# Changing a nanobody against a NifU-family iron-sulfur assembly protein

The target is the SUF system FeS assembly protein of the NifU family from Candidatus Pelagibacteraceae, possibly one domain of it.

Target sequence: MSEIGIYQQTILEHSKNPLNFKSLKTCTHQANGNNPLCGDKVEIFTNIKNDINDEICFQGAGCAISIASASILTKVLNKKSVQDSKNILENFIKMVENKEFNFDLLNNEEKTLLMTFSELQKFPMRSKCATMSWSTFNAALNRDNYNTEAKV

Parent sequence, a nanobody numbered sequentially along the chain: QVQLQESGGGLVQAGGSLKLSCTASGLDDSIDTLGWFRQIARKKREFVASINLIFKTPNYLDSVKGRFIISRDDAKNTLYLQMNSLKPEDTAVYYCAASGAFDETDRPEVYAYWGQGTQVTVSS

Backbone model:
Amino acid sequence: MSEIGIYQQTILEHSKNPLNFKSLKTCTHQANGNNPLCGDKVEIFTNIKNDINDEICFQGAGCAISIASASILTKVLNKKSVQDSKNILENFIKMVENKEFNFDLLNNEEKTLLMTFSELQKFPMRSKCATMSWSTFNAALNRDNYNTEAKV
Amino acid sequence: QVQLQESGGGLVQAGGSLKLSCTASGLDDSIDTLGWFRQIARKKREFVASINLIFKTPNYLDSVKGRFIISRDDAKNTLYLQMNSLKPEDTAVYYCAASGAFDETDRPEVYAYWGQGTQVTVSS
């Protein structure tokens, strides 16, 4: 219960005061993400230098979970290599989808931040809120865009 | 069409207990929070308690903390409010409410769906 309350508080904090909440005038990789079911939108900007995320920023509008997830993404993937970022994002999505995952590449603080979203496994709409920014970041690496399929 | 129906109200002596129930139908994935509010005639609805459906974390009005317990039966989509150590000040019509909001859930303005209310009267 107290651990679960910390997760909710973390989401509230990051949704009200998101990190790196800005656009970049120049960036090497960028993508837009969209969840038409609830109207959540995100833009992910990253400057990749020497295979490292030198700077990650986002803008967006949507529910508290989507904003908090994007905020935490920019903190956790900051200064990670592209290869490590792909590993981390794949495992984050696996965790939210109730699949086997590992966060071997993360320190304890980073693991705690990502585990914030672990309770969403049973809530399909909110799971999509959490994963949208991570899928959008993956699309940015491939110079593509991301849209969440509507489930109604 | 979310529909909420309260029951369990009544007359009780100060110091007594009541358990309110709220049966919900038509809830969908867009609802994150269920709550209890109360209203004394001609006053604004006052927050009593809420529970987040994802994290199952309760939130309480300070004056009821330790006396009231919000809980929920997930299988039956039924919300409960166990009210202990009742005081005459707790006399009110109690409403069940549902919201798609994740935060500010102590504000009635964020709740889109409301029950019809059940009267709780605490005699001195």

All structures and binding changes here are computed, not measured.

## 1. p.Ile54Leu/p.Gly100Arg/p.Phe102Met

What happens when one CDR2 residue and two CDR3 residues change together?

Prediction: This candidate is predicted to bind much more weakly, so the parent sequence stays. In the parent, Ile54 packs against the target's Glu119, Leu120, Phe123 and Arg126, Phe102 covers Gln8, Ile11, Leu12 and Ala64, and Gly100 only grazes Arg126. With the three mutations, the model settles on no reliable pose, so no new contacts can be read. Which mutation is responsible remains open.

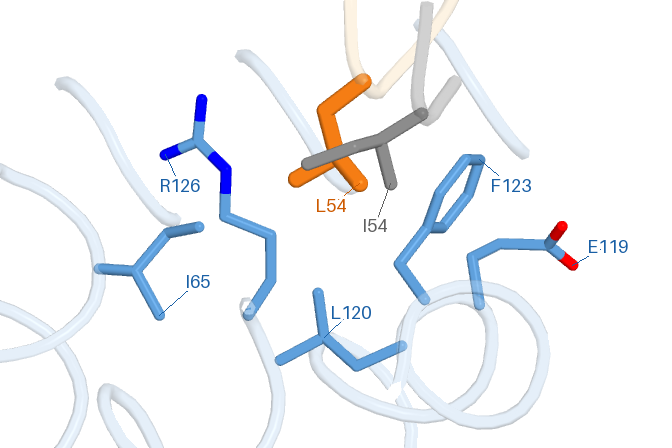
Close-up of p.Ile54Leu, with the old side chain gray, the new one orange, and the target's Ile65, Glu119, Leu120, Phe123 and Arg126 blue. In every panel, a dashed line is a polar contact in that particular model; a bond that most other predictions lack is treated as absent in the text.

## 2. p.Asn52Arg/p.Ile54Asp/p.Gly100Val/p.Phe102Thr

Can CDR2 take two charged residues while CDR3 takes a valine and a threonine?

Prediction: Binding is predicted to be much weaker, and the parent sequence is kept. Asn52 starts out packed on the target's Gln8, while Ile54 and Phe102 supply the broad nonpolar contacts described above. The model finds no dependable placement for the variant. Putting a charge at 54 and a small polar group at 102 probably suits those greasy surfaces poorly, though the four effects cannot be separated.

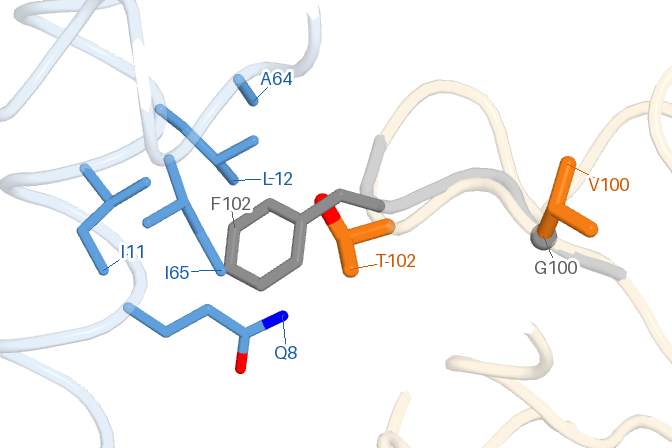
Close-up of p.Phe102Thr and p.Gly100Val laid onto the parent's pose, near the target's Gln8, Ile11, Leu12, Ala64 and Ile65.

## 3. p.Ile54Leu

What does the CDR2 change from isoleucine to leucine do by itself?

Prediction: Alone, this mutation is predicted to make binding much weaker; the parent sequence does not change. Ile54 touches the target's Glu119, Leu120, Phe123 and Arg126, and the leucine version yields no trustworthy pose. Both side chains are nonpolar and equal in atom count, differing only in where they branch. The contacts do not explain so large a drop.

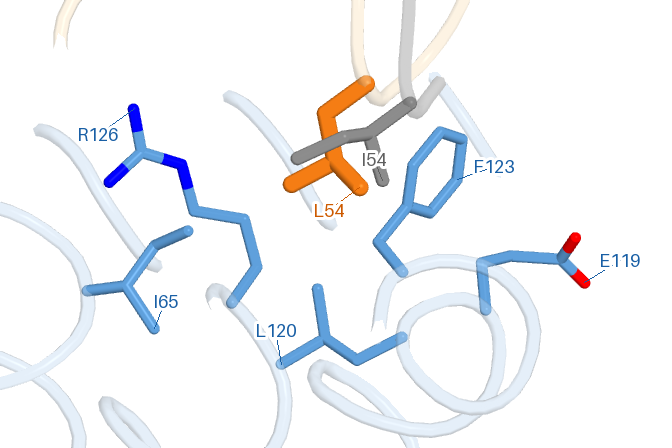
Close-up of p.Ile54Leu alone, with the target's Ile65, Glu119, Leu120, Phe123 and Arg126.

## 4. p.Ile54Leu/p.Lys56Gly/p.Phe102Leu

How does the same leucine fare beside a glycine in CDR2 and a leucine in CDR3?

Prediction: It is predicted to bind much more weakly, leaving the parent sequence in place. Lys56 has no steady contact with the target, so its removal costs no visible interaction. Phe102 does pack on the target's Gln8, Ile11, Leu12 and Ala64, but no convincing pose shows what Leu102 would do there. As p.Ile54Leu alone gives a similarly large loss, the other two mutations cannot be judged.

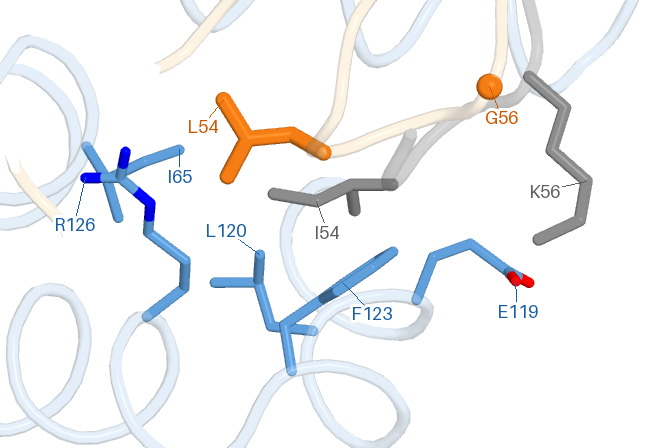
Close-up of p.Ile54Leu and p.Lys56Gly, with the target's Ile65, Glu119, Leu120, Phe123 and Arg126.

## 5. p.Asp32Leu/p.Phe102Met/p.Asp103Glu

What if CDR1 swaps an acid for leucine while CDR3 takes methionine and a longer acid?

Prediction: This candidate is predicted to bind more tightly and becomes the new parent sequence. Asp32 gives up a salt bridge with the target's Arg126, and Leu32 packs on that residue instead. Met102 rests on Ile11, Leu12 and Ile65, whereas Phe102 covered Gln8, Ile11, Leu12 and Ala64. Asp103 packed on Leu12; Glu103 makes only light contact with Leu12 and Ala64. Gly100 gains a backbone hydrogen bond to Arg126, while Ile54 no longer packs there. Flexible methionine may fit the nonpolar surface well, but the gain belongs to the set.

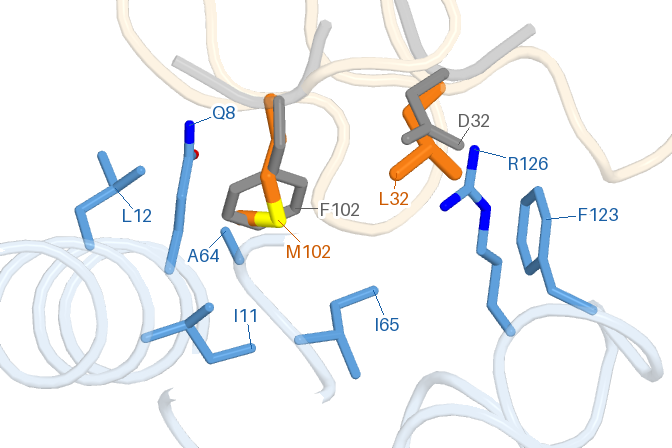
Close-up of p.Phe102Met and p.Asp32Leu, with the target's Gln8, Ile11, Leu12, Ala64, Ile65, Phe123 and Arg126.

## 6. p.Ser30Arg/p.Leu32Arg/p.Leu53Phe

Can two arginines enter CDR1 alongside a phenylalanine in CDR2?

Prediction: No; binding is predicted to be much weaker, and the parent sequence holds. Ser30 uses its backbone to hydrogen-bond the target's Arg126, Leu32 packs on the same arginine, and Leu53 lightly meets Phe123. The variant has no reliable pose. Two added positive charges near Arg126 are likely to be repelled, although Phe53 may contribute to the loss as well.

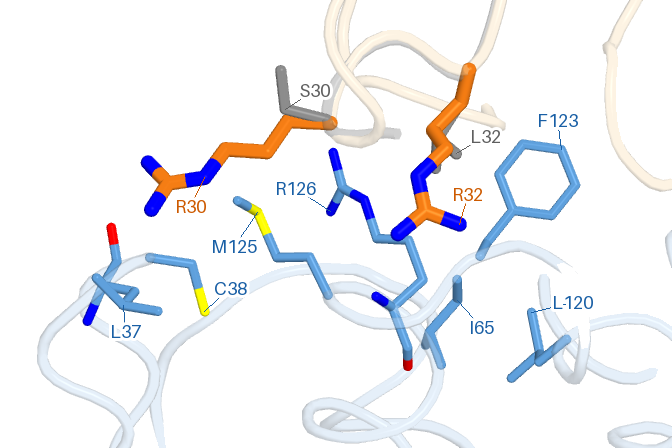
Close-up of p.Leu32Arg and p.Ser30Arg laid onto the parent's pose, near the target's Leu37, Cys38, Ile65, Leu120, Phe123, Met125 and Arg126.

## 7. p.Asp29Asn

What does the acid at CDR1 position 29 contribute, if asparagine of nearly the same size replaces it?

Prediction: Much weaker binding is predicted from this one mutation, so the parent sequence remains. Asp29 packs on the target's Phe123, Pro124 and Met125, and its side chain hydrogen-bonds the backbone of Met125. Asn29 loses that bond and keeps only slight contact with Pro124 and Arg126. Met102 picks up packing on Gln8, which does not make up the difference. Since size hardly changes, the lost negative charge is the likelier cause.

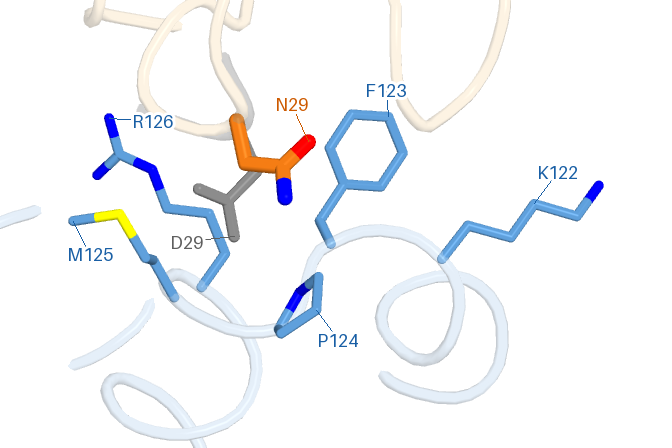
Close-up of p.Asp29Asn, with the target's Lys122, Phe123, Pro124, Met125 and Arg126.

## 8. p.Asp29Gly/p.Leu53Gly/p.Ile54Leu

What follows from placing glycines at 29 and 53 and leucine at 54?

Prediction: The candidate is predicted to bind much more weakly, and the parent sequence is unchanged. Asp29 brings its hydrogen bond and packing around the target's Met125, Leu53 touches Phe123 lightly, and Ile54 packs on Glu119, Leu120 and Phe123. No firm pose emerges afterwards. Glycine has no side chain to replace what Asp29 does, a plausible part of the loss, but the mutations are not separated.

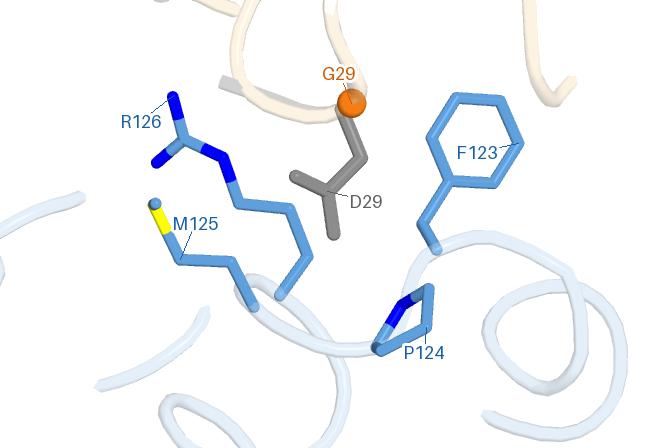
Close-up of p.Asp29Gly laid onto the parent's pose, near the target's Phe123, Pro124, Met125 and Arg126.

## 9. p.Leu32Trp/p.Leu53Tyr/p.Phe55His

Would larger aromatic rings at 32 and 53, with histidine at 55, suit this surface?

Prediction: Binding is predicted to be much weaker, and the parent sequence carries on. Leu32 packs on the target's Arg126 and Leu53 only skims Phe123. Phe55 has the widest reach, covering Ile4, Tyr7, Gln8, Ile11 and Glu119. The model offers no credible pose for the variant. Histidine is more polar than phenylalanine and may suit that largely nonpolar patch less well, yet any of the three could be at fault.

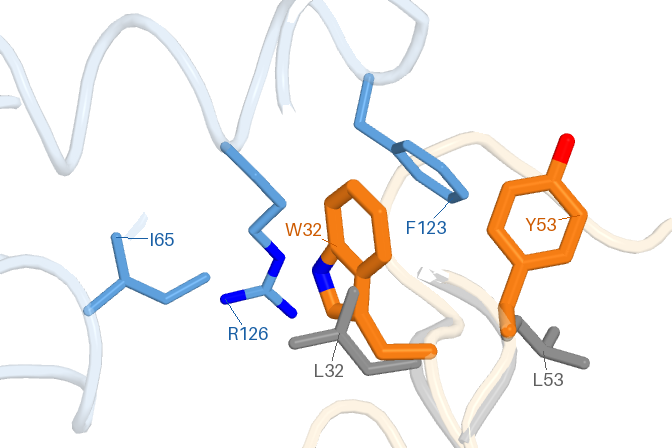
Close-up of p.Leu32Trp and p.Leu53Tyr laid onto the parent's pose, near the target's Ile65, Phe123 and Arg126.

## 10. p.Asn59Thr

Does position 59 in CDR2 matter if threonine replaces asparagine?

Prediction: Hardly at all: the candidate is predicted to bind about as tightly as before, and the parent sequence is retained. Neither Asn59 nor Thr59 holds a steady contact with the target. A swap between two modest polar residues away from the interface would be expected to have little effect.

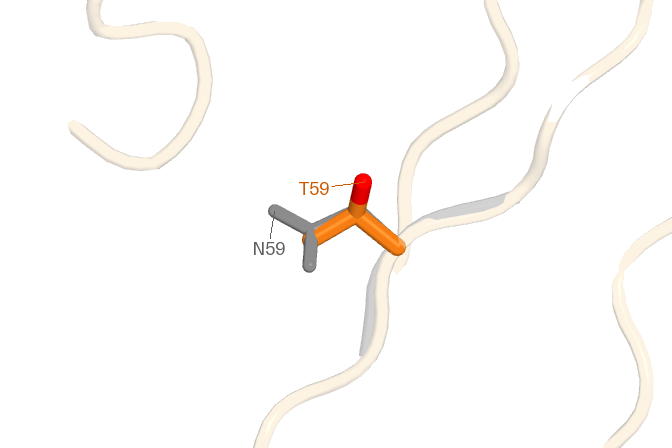
Close-up of p.Asn59Thr, where no target residue is close enough to be drawn.

## 11. p.Ile54Leu/p.Asn59Thr/p.Gly100Arg/p.Glu103Leu

How does leucine at 54 behave when three other mutations accompany it?

Prediction: The combination is predicted to bind more tightly and replaces the parent sequence. Leu54 keeps Ile54's packing on the target's Glu119, Leu120 and Phe123. Arg100 retains the backbone hydrogen bond to Arg126, Thr59 still touches nothing steadily, and Leu103 packs on Ala64. Asp28 gains contact with Met125 and Thr57 with Gln8, but Asn52 loses Gln8 and Met102 loses Ile11 and Leu12. This mixed tally does not explain the gain, and no single mutation can claim it.

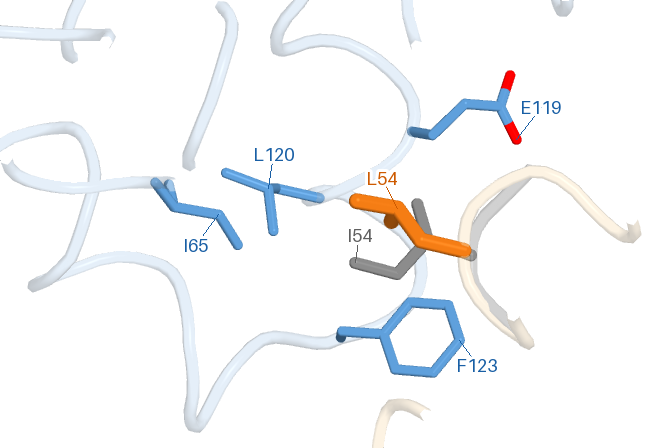
Close-up of p.Ile54Leu, with the target's Ile65, Glu119, Leu120 and Phe123.

## 12. p.Leu103Glu

In this new setting, is leucine or glutamate the better choice at CDR3 position 103?

Prediction: Glutamate is predicted to bind more tightly, and the result is the new parent sequence. Leu103 packs on the target's Ala64; Glu103 keeps that packing and adds a side-chain hydrogen bond to Ala64's backbone. Asn52 regains Gln8, and Met102 regains Ile11 and Leu12. The extra hydrogen bond, which leucine cannot form, probably helps.

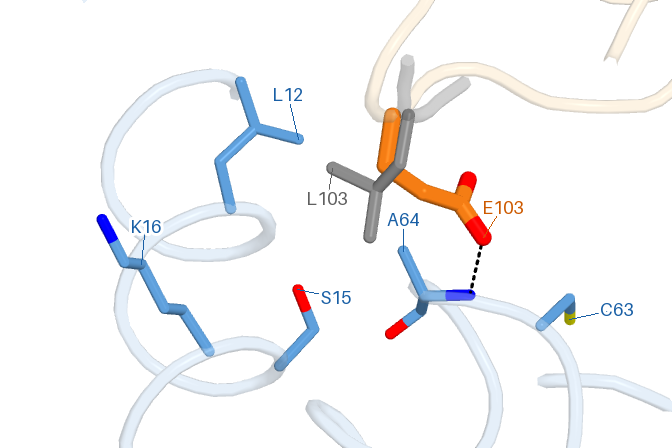
Close-up of p.Leu103Glu, with the target's Leu12, Ser15, Lys16, Cys63 and Ala64.

## 13. p.Leu54Ile

What if position 54 now returns to isoleucine?

Prediction: Binding is predicted to be weaker, though not drastically, so the parent sequence stands. Ile54 packs on the same target residues as Leu54: Glu119, Leu120 and Phe123. The losses lie elsewhere: Asp28 drops Met125, Leu32 drops Phe123, and Glu103 loses its hydrogen bond to Ala64's backbone. The different branching may shift the fit slightly, enough to disturb these neighbors.

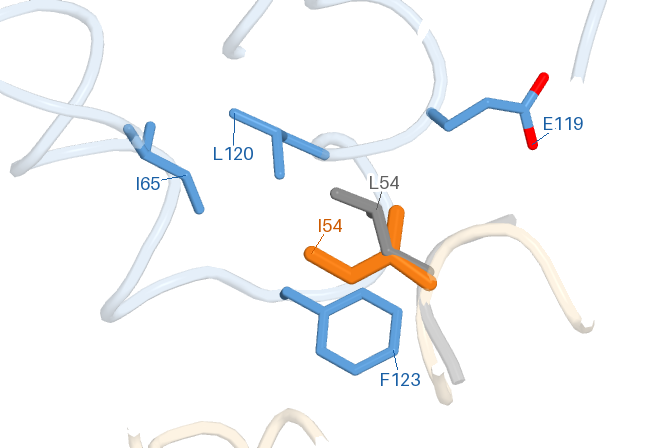
Close-up of p.Leu54Ile, with the target's Ile65, Glu119, Leu120 and Phe123.

## 14. p.Asp28Tyr/p.Leu32Ile/p.Leu53Tyr/p.Arg100Ser

Can all three CDRs change at once, with tyrosines at 28 and 53?

Prediction: Much weaker binding is predicted, and the parent sequence is not replaced. Asp28 packs on the target's Met125, Leu32 on Phe123 and Arg126, and Leu53 on Phe123, while Arg100 hydrogen-bonds Arg126 through its backbone. None of this can be traced in the variant, which lacks a dependable pose. The contacts do not single out a cause.

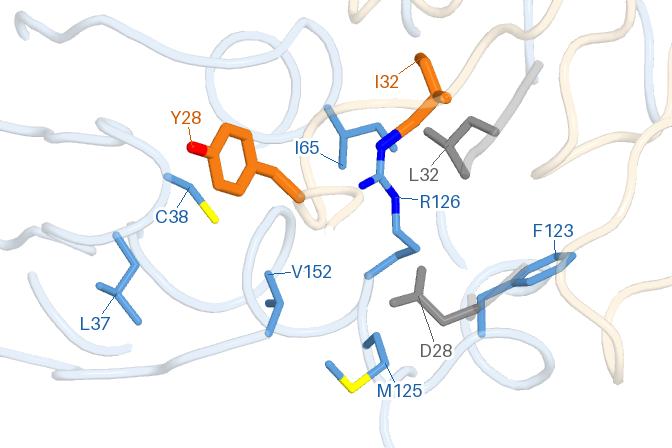
Close-up of p.Leu32Ile and p.Asp28Tyr, with the target's Leu37, Cys38, Ile65, Phe123, Met125, Arg126 and Val152.

## 15. p.Leu54Ser

Could a small polar serine serve at position 54?

Prediction: This single mutation is predicted to bind much more weakly; the parent sequence stays. Leu54 packs on the target's Glu119, Leu120 and Phe123, and with serine the model no longer places the nanobody reliably. Serine is smaller and polar, so it probably cannot supply the same nonpolar contact.

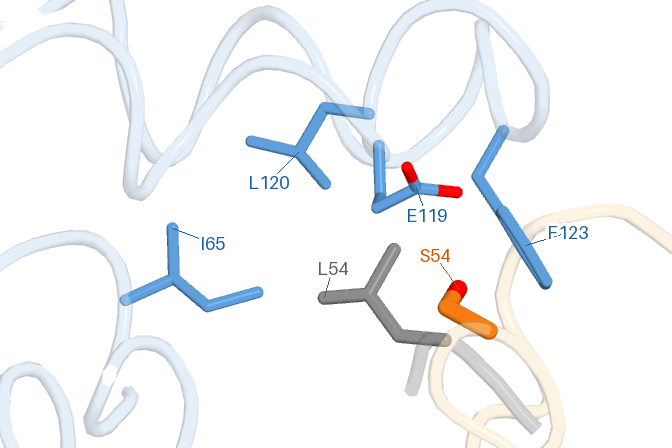
Close-up of p.Leu54Ser laid onto the parent's pose, near the target's Ile65, Glu119, Leu120 and Phe123.

## 16. p.Asp29Thr/p.Leu53Ala/p.Phe55Tyr/p.Arg100Glu

What becomes of the interface with threonine at 29, alanine at 53, tyrosine at 55 and glutamate at 100?

Prediction: It is predicted to bind much more weakly, and the parent sequence is kept. Asp29's hydrogen bond to Met125, Leu53's packing on Phe123 and Phe55's broad contact with Ile4, Tyr7, Gln8, Ile11 and Glu119 are all put at risk, and no sound pose shows what survives. Threonine lacks the charge of Asp29, which may matter, but the blame cannot be divided.

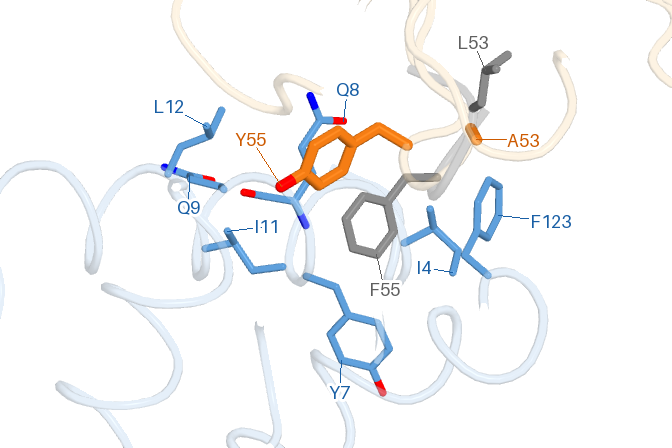
Close-up of p.Phe55Tyr and p.Leu53Ala laid onto the parent's pose, near the target's Ile4, Tyr7, Gln8, Gln9, Ile11, Leu12 and Phe123.

## 17. p.Asp29Ser/p.Leu32Ile/p.Arg100Ser/p.Glu103Tyr

Do serines at 29 and 100 work with isoleucine at 32 and tyrosine at 103?

Prediction: Binding is predicted to fall sharply, so the parent sequence remains. Asp29 and Glu103 each hydrogen-bond the target's backbone through their side chains, at Met125 and Ala64 respectively. The variant has no confident placement. Both mutations remove an acid, a likely handicap, though Leu32 and Arg100 change too.

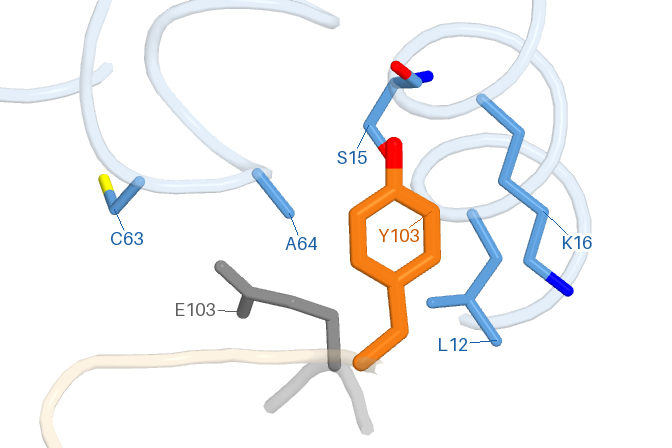
Close-up of p.Glu103Tyr, with the target's Leu12, Ser15, Lys16, Cys63 and Ala64.

## 18. p.Leu54Tyr

Does position 54 have room for an aromatic ring?

Prediction: Tyrosine is predicted to bind much more weakly, and the parent sequence is unchanged. Leu54's packing on the target's Glu119, Leu120 and Phe123 gives way to a model without a reliable pose. Tyrosine is bulkier and carries a polar hydroxyl, so it probably fits this spot badly.

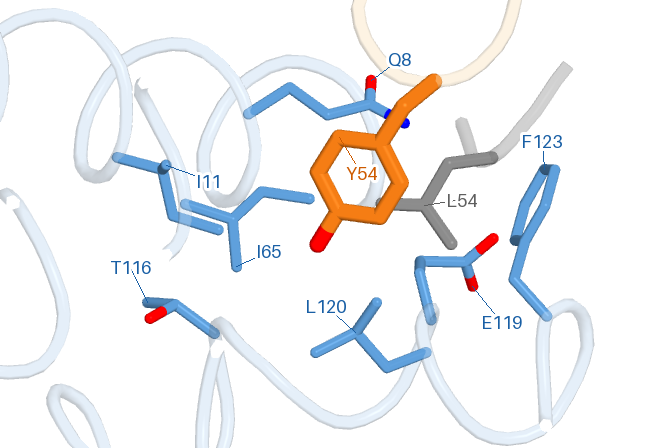
Close-up of p.Leu54Tyr, with the target's Gln8, Ile11, Ile65, Thr116, Glu119, Leu120 and Phe123.

## What does this target want from a binder?

The best candidate is the one reached with p.Leu103Glu. It is predicted to bind far more tightly than the starting nanobody, from which it differs by p.Asp32Leu/p.Ile54Leu/p.Asn59Thr/p.Gly100Arg/p.Phe102Met/p.Asp103Glu.

Final sequence: QVQLQESGGGLVQAGGSLKLSCTASGLDDSILTLGWFRQIARKKREFVASINLLFKTPTYLDSVKGRFIISRDDAKNTLYLQMNSLKPEDTAVYYCAASRAMEETDRPEVYAYWGQGTQVTVSS

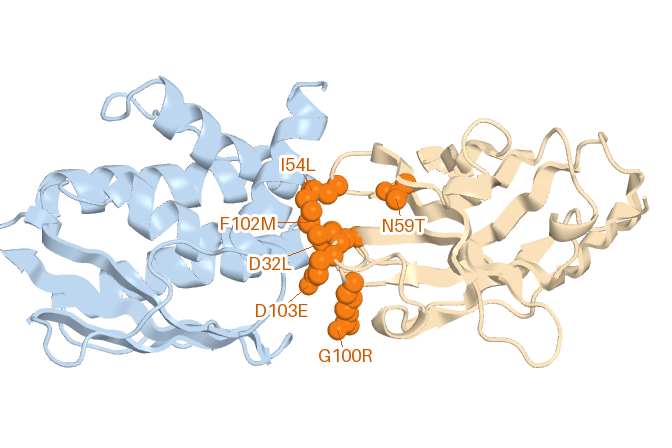
The whole final complex, with the target pale blue, the binder pale orange, and the side chains that differ from the start shown as orange spheres.

The predictions favor a nonpolar CDR2 residue at 54, facing the target's Glu119, Leu120 and Phe123. Leucine is preferred in the final setting but fails alone in the starting one, so its value depends on its neighbors. Serine and tyrosine are best avoided there. Phe55, spread over Ile4, Tyr7, Gln8, Ile11 and Glu119, appears worth keeping, though its replacements were tried only in groups.

In CDR1, the predictions favor an acid at 29, beside Met125; even asparagine is costly. Leucine at 32 belongs to a successful set, while adding arginines near the target's Arg126 looks unwise. In CDR3, glutamate at 103 beats leucine in a direct comparison, and methionine at 102 suits the Ile11, Leu12 and Ile65 surface, though only combinations support it. Position 100 meets Arg126 through its backbone, so the role of its side chain is unclear. Position 59 appears free to vary between asparagine and threonine.